User: Which surface does this 92-residue minibinder cover on ribonuclease P protein component 1 from Acidianus?

Target: MKRPLDLIGLKVKVLSHSNPFFIGLSGVIVFESSKFLYIKSSKGKILMVYKADGIFEIDFKGSHQIMHGYKLMGNIVKRLKKRWTK

Starting binder: SINRPLTEYQRILVEVLKTSIETFIGFVKGDHRYISASMTHEDFLEFFEELLIAMRRNGFTEEEIANVIREEMAKEGELMEEVLRVLRRVFQ

Folding the sequences together gives this model.
Amino acid sequence: MKRPLDLIGLKVKVLSHSNPFFIGLSGVIVFESSKFLYIKSSKGKILMVYKADGIFEIDFKGSHQIMHGYKLMGNIVKRLKKRWTK
Amino acid sequence: SINRPLTEYQRILVEVLKTSIETFIGFVKGDHRYISASMTHEDFLEFFEELLIAMRRNGFTEEEIANVIREEMAKEGELMEEVLRVLRRVFQ
């Protein structure tokens, strides 16, 4: 089983965000970059969600954790980099 | 339009690319419904580089990615040469 540091495939809910269109968004994280989460909604649309402005509830296989998006910024690349580089 | 079977993850990467181009064009046109007010043009270019590297590592060719980018730009009525320049750099 891969470590949960790779958020791809996990269910997420946007609890708070500076962009009000994202508040209440729930779905699956399908891609992640240093500054963005890509969340595929139940309607099938992928939304590009800036991390720093958000508070996210992430489902780690039945264990919900609330994560502040600013803690996922910048240094997330360093934390996850070994999954993406050769 | 990629004319070969794709894995599920490869299909997701194509969808991510298309969404990113749509969002970037909306950003340039002043449509901020789907992006943070703090987002910059440089943030998009940095992201595009990260995405294109991931697509290269997942078996996409430069031509395949360029075709998707050009198709999306045509749908939106915009030509963003800087994205194609980033693509060439990634495959250099």
């Amino acid at each position: 089983m891969k470590r949960p540091l790779d958020l791809i495939g996990l269910k997420v809910k946007v609890l708070s965000h500076s962009n009000p269109f994202f508040i209440g968004l729930s779905g699956v994280i399908v891609f992640e970059s240093s500054k963005f989460l890509y969340i595929k909604s139940s309607k099938g649309k992928i939304l590009m969600v800036y991390k720093a402005d958000g508070i996210f509830e992430i489902d780690f296989k039945g264990s919900h954790q609330i994560m502040h998006g600013y803690k996922l910024m910048g240094n997330i690349v360093k934390r996850l980099k070994k999954r993406w580089t050769k | 339009s990629i004319n070969r079977p794709l894995t599920e993850y490869q299909r997701i990467l194509v969808e991510v690319l298309k969404t990113s181009i749509e969002t970037f064009i909306g950003f340039v046109k002043g449509d901020h419904r789907y992006i943070s007010a703090s987002m910059t043009h440089e943030d998009f270019l940095e992201f595009f580089e990260e995405l294109l590297i991931a697509m290269r590592r997942n078996g996409f060719t430069e031509e395949e990615i360029a075709n998707v980018i050009r198709e999306e730009m045509a749908k939106e009525g915009e030509l963003m040469e800087e994205v194609l320049r980033v693509l060439r750099r990634v495959f250099q």

Expert: It covers a largely hydrophobic stretch of strands carrying target F31, F36, Y38, M48 and Y50, bordered by polar loop residues such as N19, S34, K35 and D53. The binder meets it with helix 1, helix 2 and the loop between them. Every structure and binding effect described here is computed, not measured. Each mutant is compared with the template, the best design so far.

User: What does E22L do in helix 1?

Expert: E22L scores level with the template and is set aside. The glutamate forms a salt bridge with target K45, while leucine finds no lasting partner, so that bridge seems dispensable.

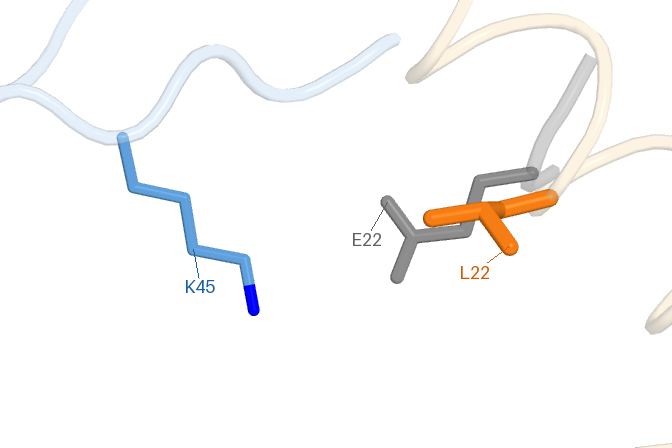
E22L beside target K45, with the old side chain in gray, the new one in orange and target residues in blue. Throughout, dashed lines are the polar contacts of just the one model drawn; the description keeps to bonds found in a majority of the models.

User: And S20D, on the same helix?

Expert: Predicted affinity decreases with S20D. The serine hydrogen-bonds to target Y38. A charge may be hard to accommodate there, but the mutant complex cannot be modelled reliably, so its contacts are unknown.

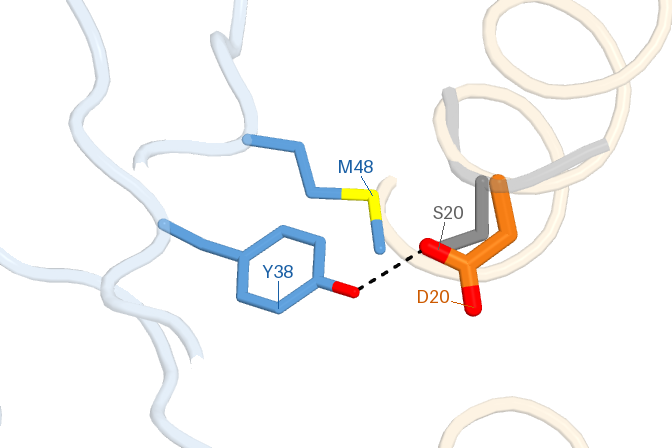
S20D with target Y38 and M48.

User: How does Y9R fare?

Expert: Y9R scores above the template and is carried forward. Early in helix 1, the tyrosine only grazes target F31 and W84, and arginine only grazes target P4. Such faint contacts do not explain the gain.

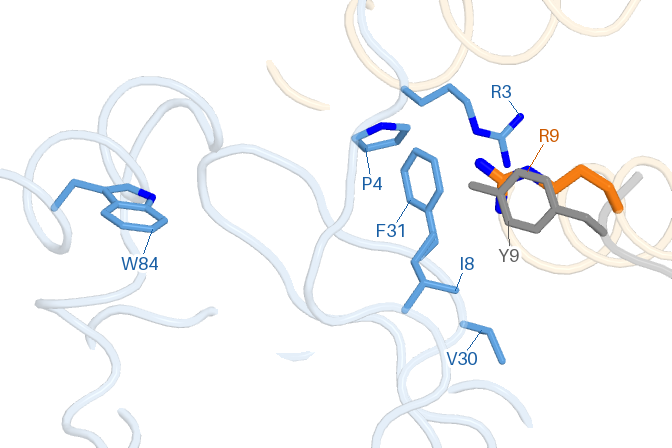
Y9R with target R3, P4, I8, V30, F31 and W84.

User: What about H32P in the loop?

Expert: H32P is computed to be favorable and joins the template. Both residues just brush target N19 and F21, and binder S38 loses a backbone hydrogen bond to target Y50. Proline restricts the backbone, so the benefit may lie in loop shape.

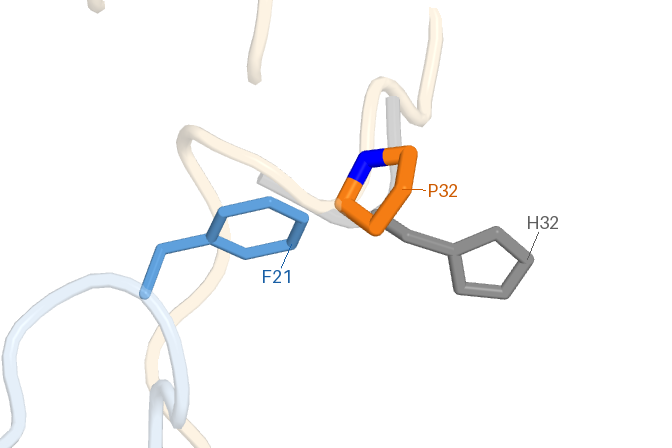
H32P beside target F21.

User: What happens with L13E+F44L?

Expert: L13E+F44L is predicted to bind more tightly, and both substitutions are kept. In helix 1, position 13 goes from resting against target F31 to hardly reaching it. In helix 2, leucine keeps the phenylalanine's contact with target M48 and adds F36. It may fit this hydrophobic patch better, but neither substitution can be credited alone.

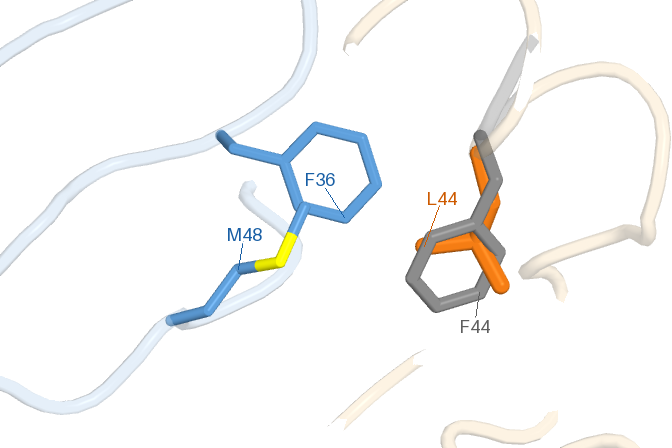
F44L with target F36 and M48.

User: And S38G in the loop?

Expert: S38G is inferior by the score. Serine hydrogen-bonds to target D53 through both backbone and side chain. Glycine instead makes a backbone bond to target Y50, and binder D43 stops packing against that ring. Losing the hold on D53, or loosening the loop, could account for the drop.

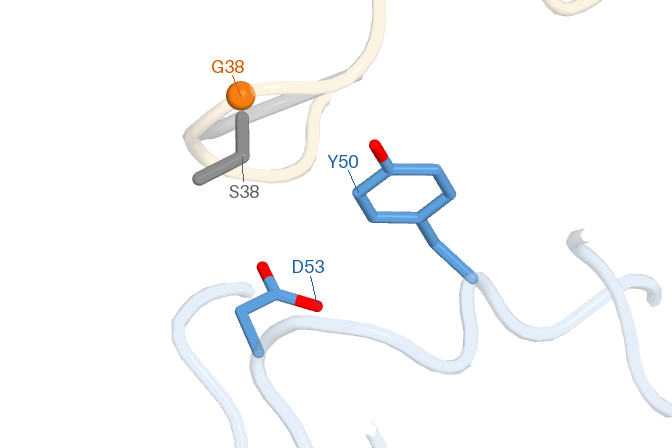
S38G with target Y50 and D53.

User: What does its neighbor M39F do?

Expert: M39F scores far below the template. Either side chain lies against target F36 and Y50, but binder A37 loses its backbone bonds to target S18 and D53, and binder S36 leaves target Y50. The rigid ring probably displaces the loop, at a cost that new packing by binder T19 and S38 does not repay.

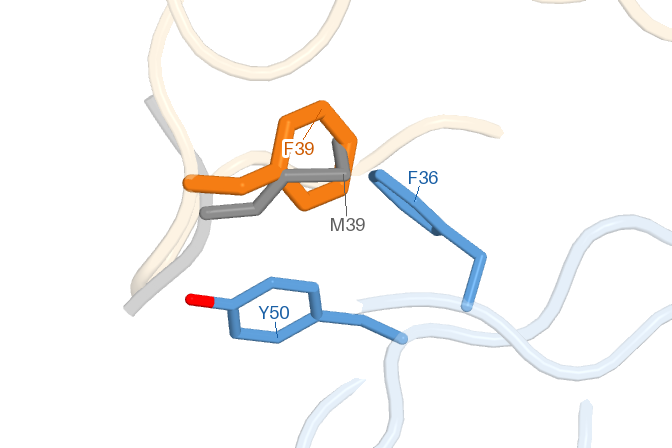
M39F with target F36 and Y50.

User: How about D43G in helix 2?

Expert: With D43G, predicted affinity decreases sharply. The aspartate nestles against target K35, F36 and Y50, forming a salt bridge to the lysine and a hydrogen bond to the tyrosine. Glycine keeps none of this, and binder L44 and F47 lose target M48 and F31, respectively. Its flexibility may also destabilize the helix.

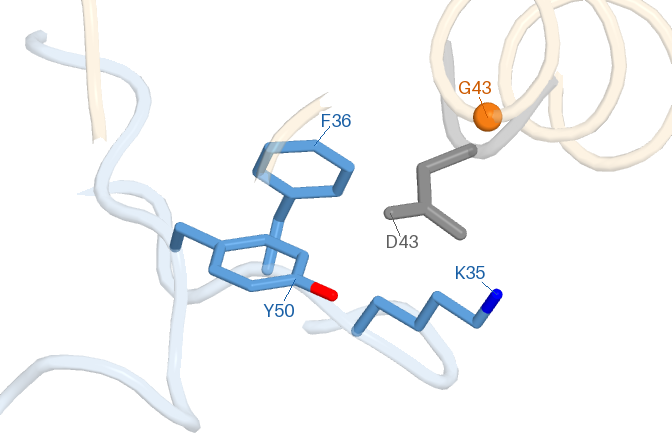
D43G with target K35, F36 and Y50.

User: And E50L, farther along that helix?

Expert: E50L is computed to be strongly unfavorable. The glutamate hydrogen-bonds to the backbone and side chain of target S34, which a leucine side chain cannot do. Leucine makes no stable contact, and binder L51 comes off target F31, suggesting that the glutamate anchors this part of the helix.

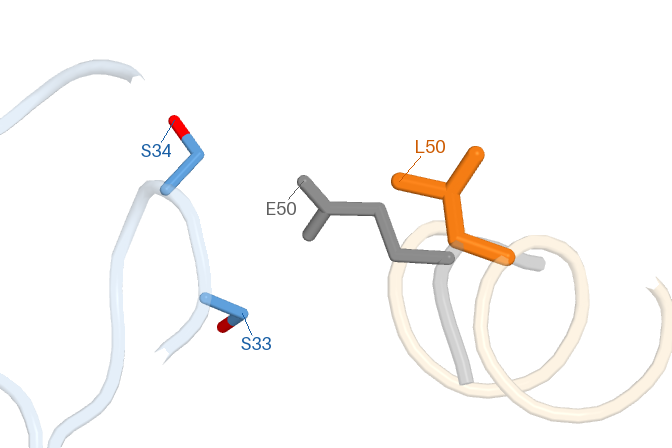
E50L with target S33 and S34.

User: What comes of E15M+A37G?

Expert: E15M+A37G scores below the template. Position 15 in helix 1 still touches target I46, which binder T19 now reaches too, and loop position 37 keeps its backbone bonds to target S18 and D53. The contacts reveal neither the cause nor which substitution is responsible.

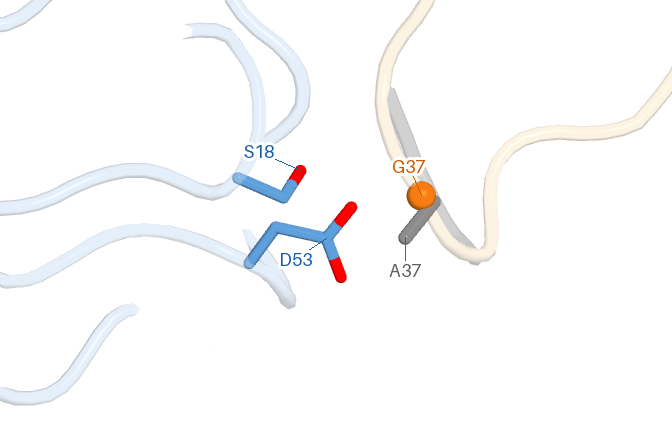
A37G with target S18 and D53.

User: What about M39I?

Expert: M39I is predicted to bind much more weakly. Isoleucine still meets target F36 and Y50, but binder A37 loses its backbone bond to target S18, and binder S36 trades packing against target Y50 for hydrogen bonds to S18 and D53. Branching near the backbone seems to rearrange the loop.

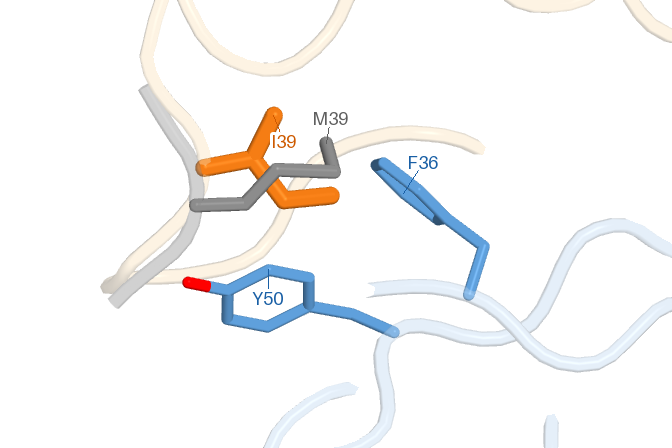
M39I with target F36 and Y50.

User: And M39K?

Expert: M39K is far inferior by the score. Lysine also reaches target F36 and Y50, and binder E15 gains a salt bridge to target K40, but binder A37 loses its backbone bonds and binder S36 its packing. Since lysine is unbranched, the loop probably depends on methionine being both flexible and uncharged.

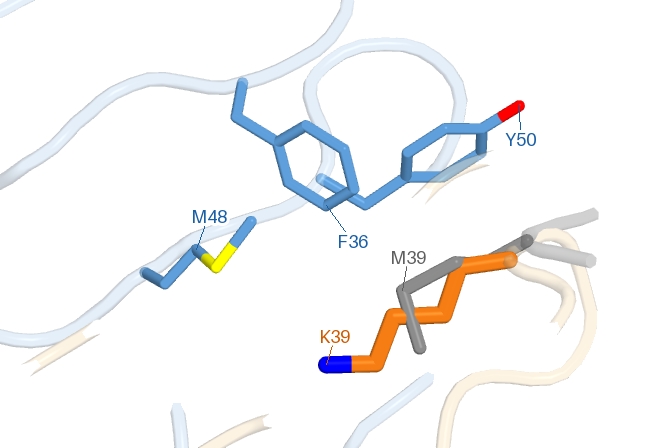
M39K with target F36, M48 and Y50.

User: How does E50K compare with the template?

Expert: Predicted affinity decreases with E50K. As with leucine, the bonds to target S34 vanish and binder L51 leaves target F31. Polarity alone appears insufficient: the site seems to call for a hydrogen-bond acceptor.

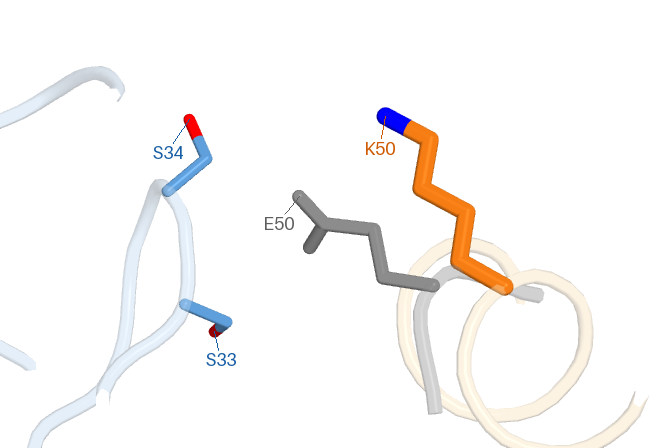
E50K with target S33 and S34.

User: What does S20V+L51N do?

Expert: S20V+L51N scores far below the template. Valine replaces the hydrogen bond to target Y38 with packing against Y38 and M48, while asparagine in helix 2 gives up the leucine's contact with target F31. Binder E15 also leaves target I46. Uncovering the F31 ring is a plausible cost, but the two effects cannot be separated.

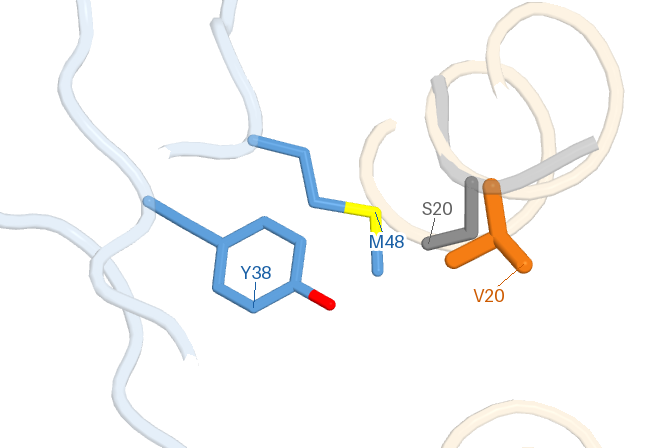
S20V with target Y38 and M48.

User: And F47A in helix 2?

Expert: F47A is superior by the score and enters the template. The phenylalanine spans target F31, S33, F36, Y38 and M48, whereas alanine touches only F36, and binder S20 loses its bond to target Y38. However, binder E50 now nestles against target S33 and S34, and binder T19 against target I46. A small, helix-friendly residue may let the helix settle closer.

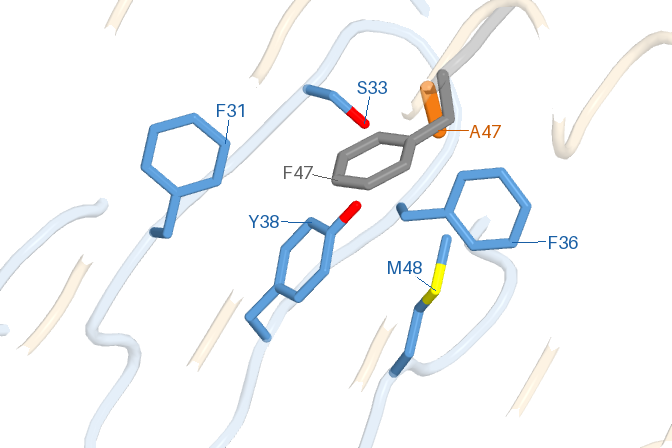
F47A with target F31, S33, F36, Y38 and M48.

User: What about A37L?

Expert: A37L leaves predicted affinity essentially unchanged, so alanine stays. The bonds to target S18 and D53 persist, as one might expect of contacts made by the backbone.

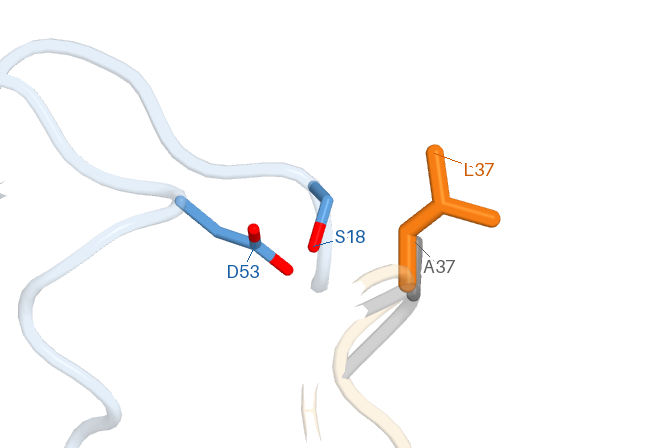
A37L with target S18 and D53.

User: And V16Y+R33T?

Expert: V16Y+R33T scores about the same as the template and is not adopted. In helix 1, tyrosine keeps the valine's contacts with target F31 and Y38, adds V30 and I46, and hydrogen-bonds to the V30 backbone. In the loop, threonine preserves the arginine's backbone bond to target N19 and its packing against F21. Binder S20 regains target Y38, but binder I12 and A54 lose target V30 and F31, respectively, so gains and losses may cancel.

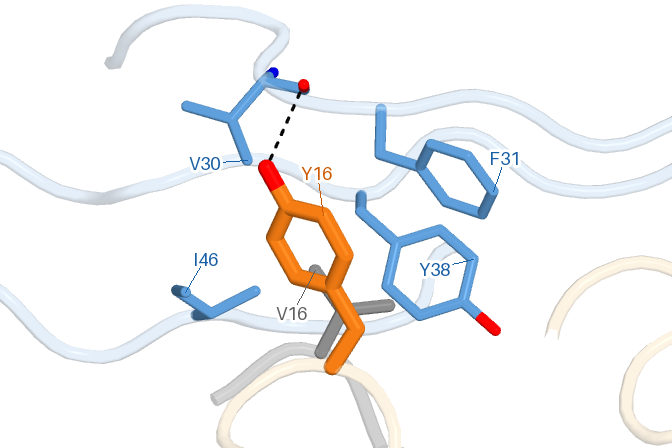
V16Y with target V30, F31, Y38 and I46.

User: Which design ranks highest, and what does this target want from a binder?

Expert: The best carries Y9R+L13E+H32P+F44L+F47A. It scores far above the start, and its interface is modelled with confidence.

Final binder: SINRPLTERQRIEVEVLKTSIETFIGFVKGDPRYISASMTHEDLLEAFEELLIAMRRNGFTEEEIANVIREEMAKEGELMEEVLRVLRRVFQ

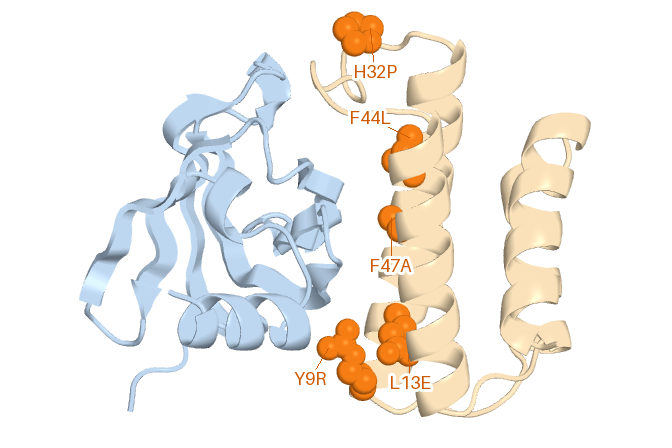
The final complex, with the target in pale blue, the binder in pale orange and side chains that differ from the start as orange spheres.

The predictions favor acidic side chains on helix 2, with binder D43 facing target K35 and Y50, and binder E50 facing target S34. In the loop, they favor methionine at 39 against target F36 and Y50, serine at 38 for target D53, proline at 32, and a backbone at 37 placed to reach target S18 and D53.

Over the hydrophobic strands, they favor alanine rather than phenylalanine at binder position 47. Leucines at 44 and 51 also appear suitable, although that evidence comes from paired substitutions. In helix 1, arginine is preferred to tyrosine at 9 and hydrogen-bonds to the target V30 backbone in the final model. Binder positions 22 and 37 tolerate leucine.

The predictions argue against aspartate at 20, glycine at 38 or 43, leucine or lysine at 50, and aromatic, branched or charged replacements at 39.